The binder covers a stretch of a DUF1643 domain-containing protein from the DPANN group where short helices meet loops. Aromatic and aliphatic side chains lie exposed there, with several lysines along one edge. The binder is a 66-residue minibinder with an N-terminal loop and two helices.

Target sequence: MIRTFEKEGVYSEALFSECEKYRYKLKRKWDNNLPQIMFIGLNPSTADEIKNDPTVSRMINYAKQWGYGSVSVCNVFAFRATFPKDLKNTKELVGRENDKSITEEAQSSEKIVIAWGNHALFMNRNIEMMSLLHKHELFCIGVNKNGEPKHVLYLKKDLSPELFSET

Starting binder: MSIIFSLEGKTKEELEELERAFEDDLEDAKELLAEGEENTEWYQIEIEELETFLKAVRRNLEEIEQ

Here is the predicted structure of the unmutated complex.
Amino acid sequence: MIRTFEKEGVYSEALFSECEKYRYKLKRKWDNNLPQIMFIGLNPSTADEIKNDPTVSRMINYAKQWGYGSVSVCNVFAFRATFPKDLKNTKELVGRENDKSITEEAQSSEKIVIAWGNHALFMNRNIEMMSLLHKHELFCIGVNKNGEPKHVLYLKKDLSPELFSET
Amino acid sequence: MSIIFSLEGKTKEELEELERAFEDDLEDAKELLAEGEENTEWYQIEIEELETFLKAVRRNLEEIEQ
């Protein structure tokens, strides 16, 4: 289910599951003459086609600073927002259409920035993502001591993307 | 952020890696909160979640030591 919104020359699009529990991608486009950049975070929070959250706001600001005209936001888990504290079924966190959405957005983006943080370690989503994206050149903004890409909110606002080297 | 984790089946080495990673995140999140510029609520929630996860990791490490 695609939801769209346009205001003040910014086109926005969000792809949700039919049950709306999953957000597979969020796009903002403010300049049609500039390329798209993709960010892959941990999980969606409260942002949708209309409103930002702190994570999406930081990603938009980086994208503008780096000279991109649009951002595509995907996550290693597509399950929306505040995960319940006692959610036992972690296998449903990814979402059925998530890997497809990630692959499609990666193919249409000039640069792919990974920023999922240390929380992705718990479910091996970091390993699965590297396998899914093996054909793509990946960037990060910074890395933790263990080599995982830092979450954008753990990073300073005025940083540049770096080539991500796992091997 | 609120991700519920299963630590079942983790080795001692894997649990120690998780402990170090979340200890580093906790230190960083506290420093970012103390800078106080933006997103105070996000960092407060993150710190609480990291502390909860660290307690669970440490409890599992103690059980392995027997």
């Amino acid at each position: 289910m695609i939801r769209t919104f346009e205001k003040e020359g910014v086109y926005s699009e969000a792809l949700f599951s039919e049950c709306e529990k999953y957000r597979y991608k969020l796009k903002r486009k403010w300049d049609n003459n500039l390329p798209q950049i993709m960010f892959i975070g941990l999980n969606p929070s409260t942002a949708d086609e209309i409103k930002n959250d702190p994570t999406v706001s930081r990603m938009i600001n980086y994208a503008k600073q780096w000279g991109y005209g649009s951002v595509s936001v995907c996550n290693v888990f597509a399950f929306r927002a505040t995960f319940p504290k006692d959610l036992k079924n972690t296998k449903e966190l990814v979402g059925r259409e998530n890997d497809k959405s990630i692959t499609e957005e990666a193919q249409s983006s000039e640069k792919i920035v990974i920023a999922w943080g240390n929380h992705a370690l718990f479910m091996n989503r970091n390993i699965e993502m590297m396998s899914l994206l093996h054909k793509h050149e990946l960037f990060c903004i910074g890395v933790n001591k263990n080599g995982e890409p830092k979450h954008v909110l753990y990073l300073k606002k005025d940083l540049s993307p770096e080539l991500f080297s796992e091997t | 952020m609120s991700i519920i984790f299963s630590l079942e089946g983790k080795t001692k080495e894997e649990l120690e890696e998780l402990e170090r990673a979340f200890e580093d995140d906790l230190e960083d999140a506290k420093e970012l909160l103390a800078e106080g510029e933006e997103n105070t609520e996000w960092y407060q929630i993150e710190i609480e979640e990291l502390e909860t996860f660290l307690k669970a990791v440490r409890r599992n490490l103690e059980e392995i030591e027997q």

Every structure here is computed, and every effect on binding is a judgment from how a modelled interface scored, not a measurement. Each variant is built on, and compared with, the best design so far, called the reference. Changes are always in the binder, and target residues are marked as the target's.

What do I3M in the N-terminal loop and R20F and L32M in helix 1 do?

Result: They are predicted to be harmless, and the starting design remains the reference. M3 keeps the target's L42 and F77, trading F83 for N43 and L87. F20 reaches the target's K145 and N146, and M32 rests on its Y154 as leucine did. The binder's L7 and D24 lose a packing contact and a salt bridge respectively, so gains and losses may cancel.

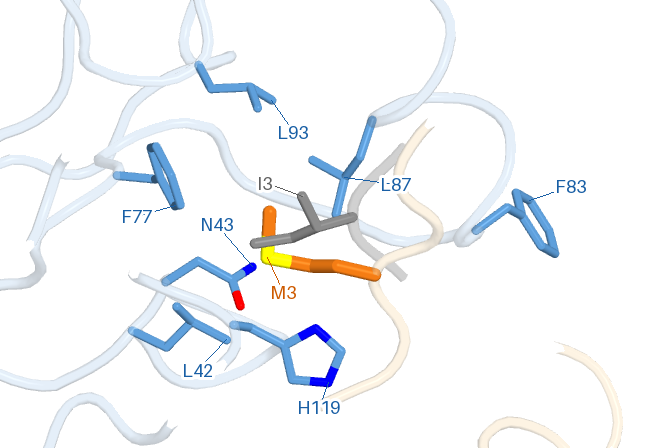
I3M, with the old side chain gray, the new one orange, and target residues including L42, N43, F77 and L87 blue. Here and below, any dashes link polar atoms that lie close in one sampled model; the text follows the consensus of the predictions, so the two can differ.

How does F5L in the N-terminal loop fare with Y43E in helix 2?

Result: The pair is far inferior by the score. In the reference, F5 lies against the target's H119 and F122, while Y43 covers the target's L153 and hydrogen-bonds to its backbone. Both rings are gone, and the variant cannot be placed reliably, so its new contacts are unknown.

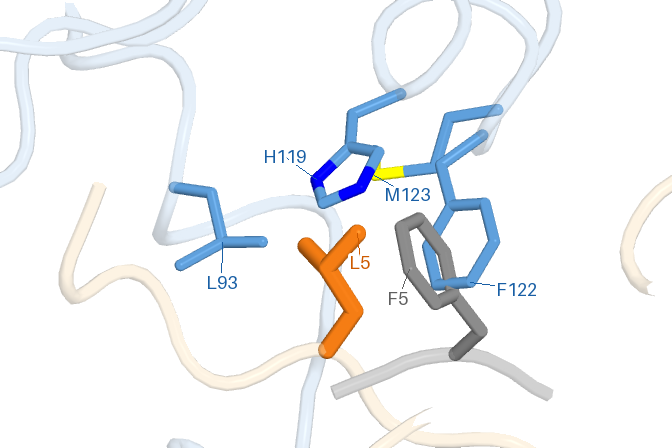
F5L with the target's L93, H119, F122 and M123.

What follows from F5M together with F22G and D24W in helix 1?

Result: Binding is predicted to weaken greatly, and no dependable binding position emerges. Glycine removes the ring that met the target's N118, H119 and F122, and tends to destabilize helices. Tryptophan cannot replace D24's salt bridge to the target's K145. Any of the three changes could contribute.

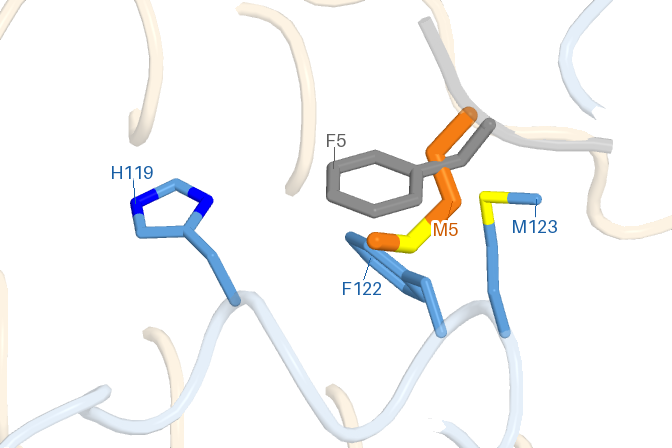
F5M, overlaid on the reference's pose, with the target's H119, F122 and M123.

What about F5Y with E46K in helix 2?

Result: This variant is inferior by the score. Y5 retains phenylalanine's contacts and adds the target's L93. E46 had packed against and hydrogen-bonded to the target's Y154, whereas lysine only grazes it, and the binder's D28 slips off the same ring. A looser hold on that tyrosine may contribute.

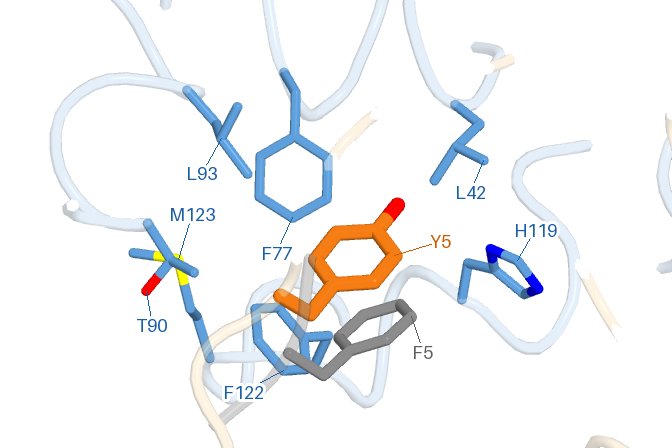
F5Y with target residues including L93, H119 and F122.

How do F5L and E46D behave together?

Result: They are predicted to be harmful. L5 keeps the target's F122 but exchanges H119 for L93. The shorter D46 preserves the hydrogen bond to the target's Y154 without the packing, and the binder's D28 and A29 also leave that ring. Leucine at position 5 allows a defined pose here, which casts suspicion on Y43E in the earlier pairing.

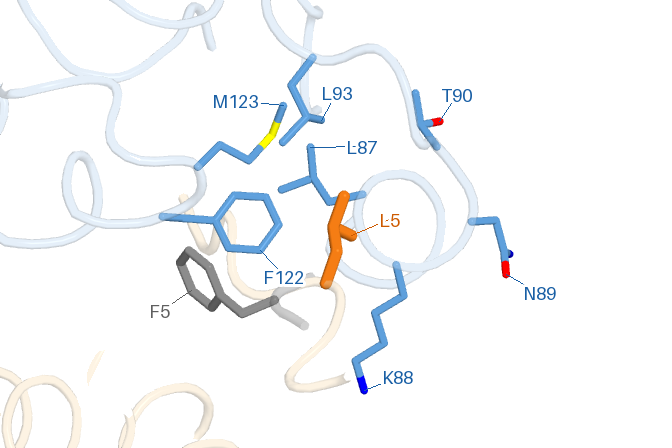
F5L with target residues including L93, F122 and M123.

What happens with E48K and F53L, both in helix 2?

Result: Binding is predicted to strengthen, and this variant becomes the reference. Neither original residue touched the target consistently. K48 still does not, L53 only brushes the target's H119, and the binder's E35 loses its salt bridge to the target's K156. The contacts do not explain the gain.

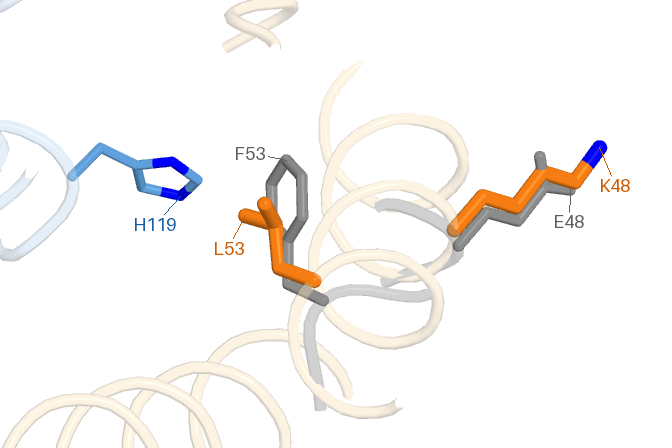
F53L and E48K with the target's H119.

What is the effect of L32Q with E38A, in the loop between the helices?

Result: By the score, the variant is far inferior. Polar glutamine hardly reaches the target's Y154, where leucine sat, and alanine gives up the salt bridge to the target's K157. The binder's D25 and E46 also stop packing on the tyrosine. Lost nonpolar cover and lost charge pairing may both matter.

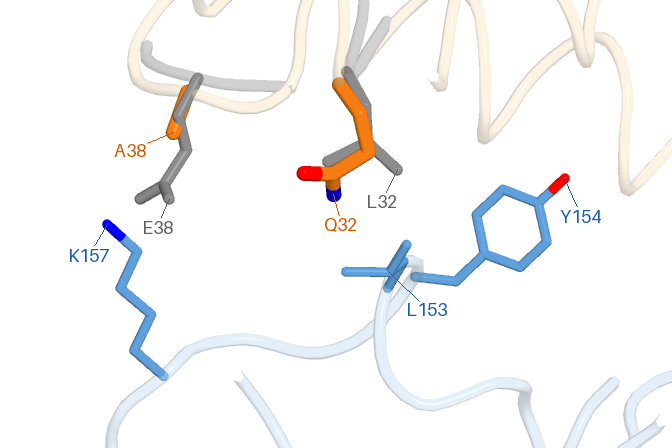
L32Q and E38A with the target's L153, Y154 and K157.

How does helix 1 respond to E17A, F22D and A29G?

Result: The combination is predicted to weaken binding, and the binder shifts on the target. A17 gains the target's F122. D22 hydrogen-bonds to the target's H119 in place of packing on N118, and G29 nearly loses the target's Y154. A new polar bond apparently does not make up for the rearranged packing.

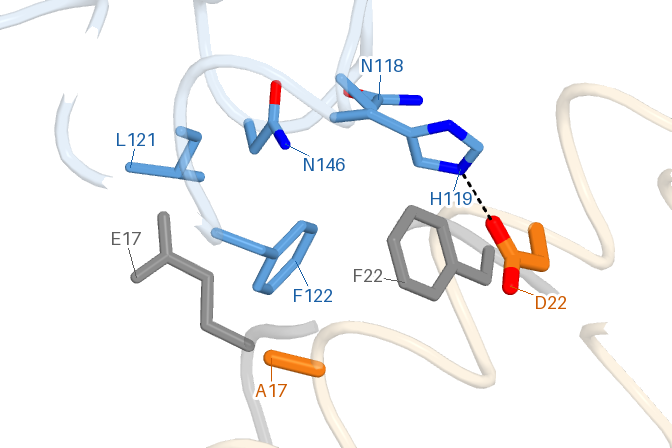
F22D and E17A with target residues including N118, H119 and F122.

What comes of combining S6I in the N-terminal loop with A29Y and Y43M?

Result: These changes are predicted to be very harmful, leaving the binder's placement uncertain. S6 only skimmed the target's F122. A29 fitted against the target's Y154, where a tyrosine may be too bulky, and methionine lacks the hydroxyl Y43 can offer the backbone of the target's L153.

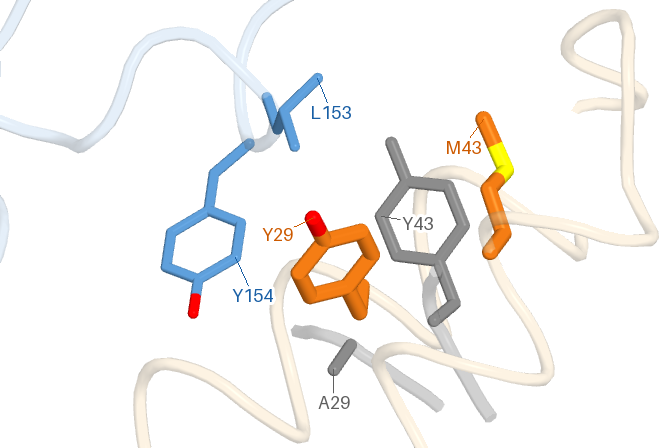
A29Y and Y43M with the target's L153 and Y154.

What do S6L and K10M, both ahead of helix 1, do alongside E46Q?

Result: The variant is about level by the score, and the reference stands. L6 spreads across the target's T90, L93, F122 and M123, while M10 makes no lasting contact. Q46 loses glutamate's hydrogen bonds to the target's H119 and Y154. The new nonpolar contacts may offset that loss.

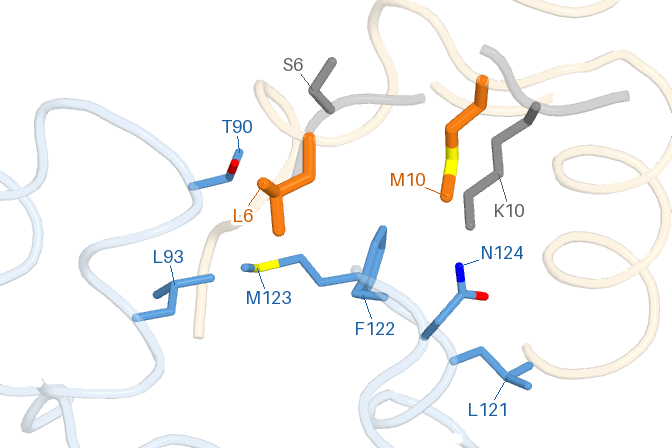
S6L and K10M with target residues including T90, L93, F122 and M123.

How does E17M fare with Y43R?

Result: A large weakening of binding is predicted. M17 settles on the target's L121, and R43 still hydrogen-bonds to the backbone of its L153. Yet the binder shifts, with N39 leaving the target's P54 and W42 leaving the target's H151 and Y154. This suggests that position 43 supplies shape as well as a hydrogen bond.

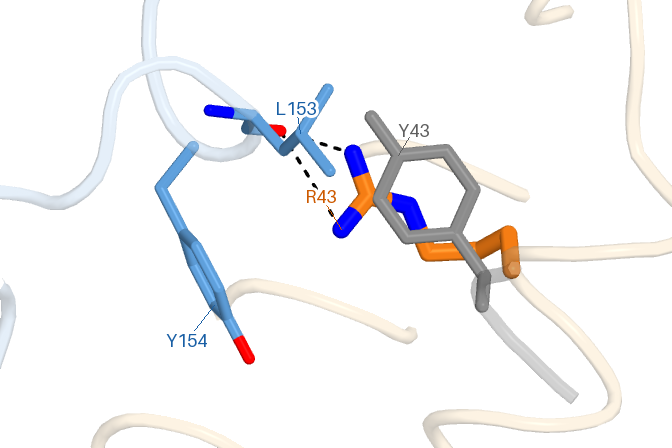
Y43R with the target's L153 and Y154.

What about M1Y at the N-terminus with W42V in helix 2?

Result: The pair is far inferior by the score. Y1 keeps the target's L42 and H151 but loses H119. Tryptophan spanned the target's H151, L153 and Y154, whereas the small valine makes only glancing contact with P54 and L153. The two changes cannot be weighed separately.

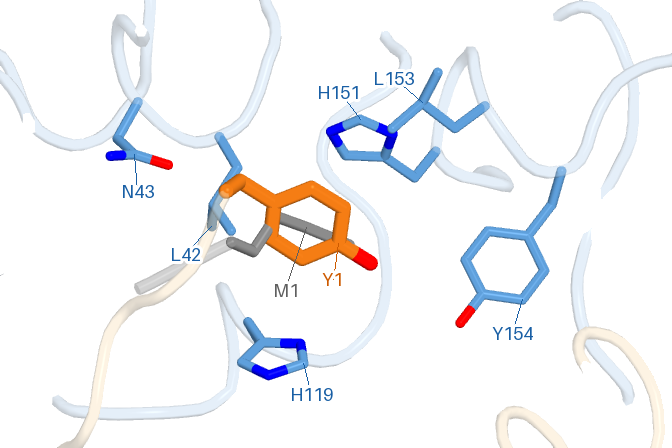
M1Y with target residues including L42, H119 and H151.

What follows from L18M and L32M in helix 1 with N39Y in the connecting loop?

Result: They are predicted to be helpful, and this variant becomes the reference. M18 moves from the target's L121 to F122, and M32 adds the target's L155 to Y154. Y39 bridges the target's P54 and L153, where asparagine reached only the proline. The binder's I3 and F5 also gain the target's M123. Broader nonpolar coverage is a plausible cause, though no single change can be credited.

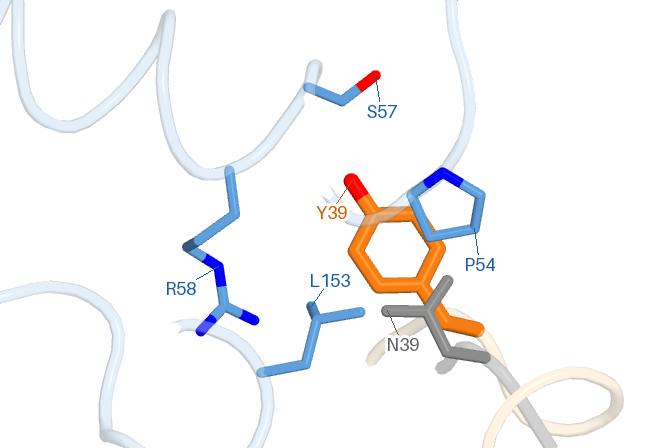
N39Y with the target's P54, S57, R58 and L153.

What happens when Y39R is paired with L50S in helix 2?

Result: Predicted binding weakens sharply. R39 hydrogen-bonds to the backbone of the target's P54, but abandons L153 and brings positive charge close to the target's R58. Repulsion may contribute, even though the binder's E37 now pairs with that arginine. L50 scarcely touched the target, so serine there might instead disturb the binder's own packing.

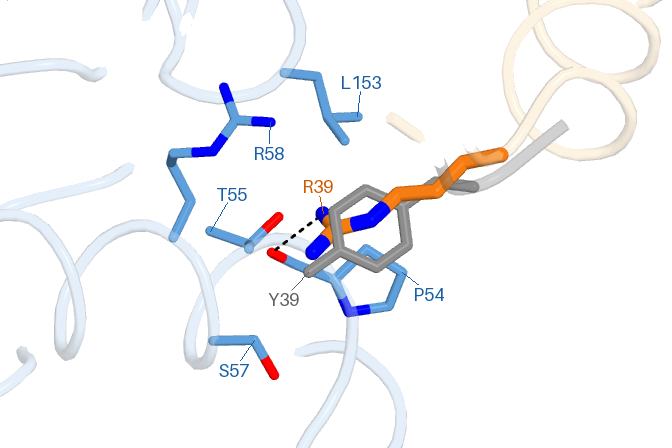
Y39R with target residues including P54, R58 and L153.

What is the effect of F5A with W42T?

Result: The pair is predicted to be harmless, and the reference is retained. A5 still meets the target's F122 and M123, and its backbone hydrogen-bonds to the target's H119. T42 keeps only the target's P54, losing H151, L153 and Y154. The contacts do not explain this tolerance, but neither large ring appears indispensable in this design.

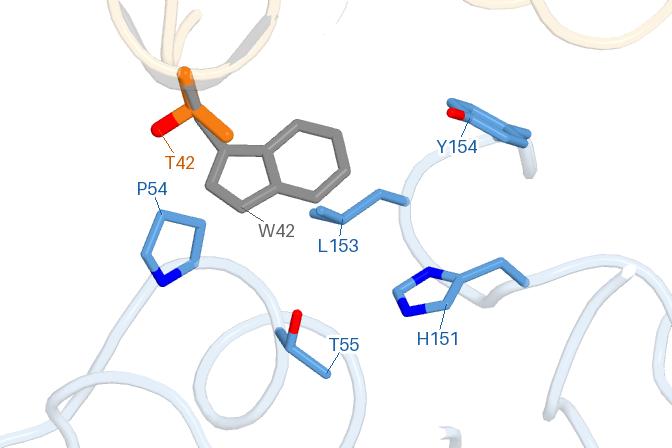
W42T with target residues including P54, H151, L153 and Y154.

How do M1L and F22M fare?

Result: By the score, they are inferior. Methionine at position 1 lay on the target's L42 and H151, while leucine makes only faint contacts. M22 keeps the target's F122 but loses N118 and H119. Both replacements are hydrophobic, so reach and shape probably matter too.

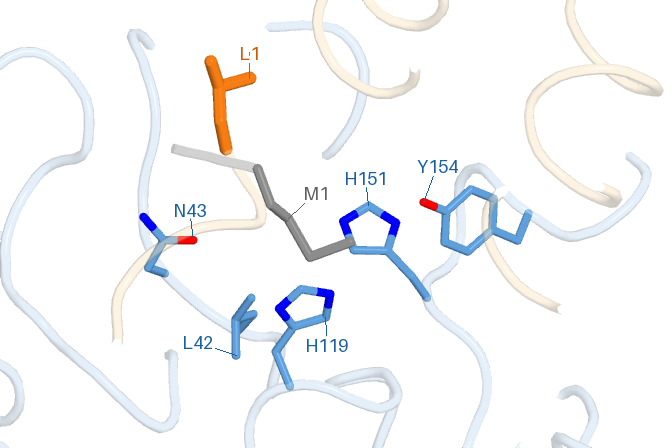
M1L with target residues including L42, N43 and H151.

What do K10Y, E35V in helix 1, and Y39R do together?

Result: They are predicted to be very harmful, and the complex has no trustworthy arrangement. In the reference, K10 hydrogen-bonds to the backbone of the target's F122, E35 again pairs with the target's K156, and Y39 covers its P54 and L153. All these side chains are replaced at once, so the cause is unresolved.

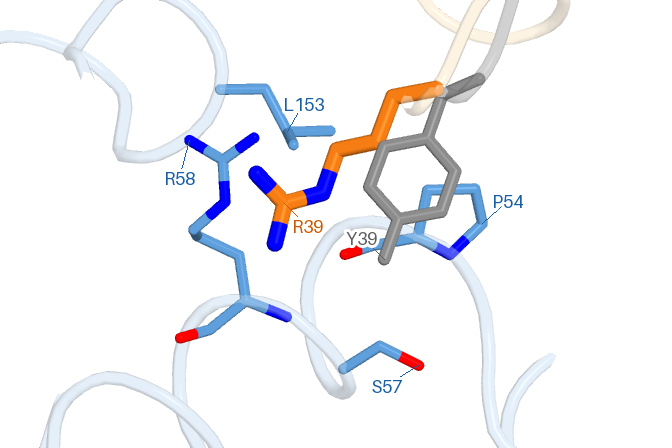
Y39R, overlaid on the reference's pose, with the target's P54, S57, R58 and L153.

The best design overall carries E48K and F53L, followed by L18M, L32M and N39Y. It is superior to the start by the score, and its interface is modelled with confidence.

Final binder: MSIIFSLEGKTKEELEEMERAFEDDLEDAKEMLAEGEEYTEWYQIEIKELETLLKAVRRNLEEIEQ

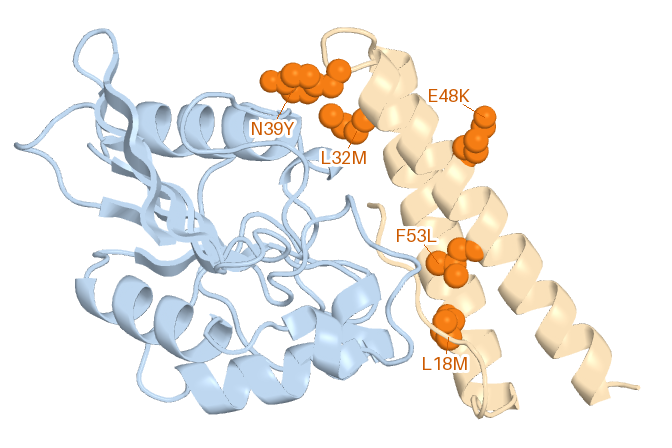
The whole final complex, with the target pale blue, the binder pale orange, and side chains that differ from the start as orange spheres.

The predictions favor a binder that covers two largely nonpolar patches. Around the target's H119, F122 and M123, they favor phenylalanine at binder position 22, supported by M18 and the N-terminal loop, with M1 reaching the target's L42 and H151. Around the target's P54, L153 and Y154, they favor tyrosines at binder positions 39 and 43 and leucine or methionine at 32. The binder's F5, W42 and E46 also contribute contacts, but each can be replaced in some combination without predicted loss.

Along the edge, the favored design pairs acidic D24, D28, E35 and E38 with the target's K145, K150, K156 and K157, while the binder's D25 hydrogen-bonds to the target's N118. The predictions argue against replacing the binder's F22 or Y43, making position 32 polar, or putting arginine at 39 beside the target's R58. Because every variant combines changes, these preferences are inferences, firmest where they recur.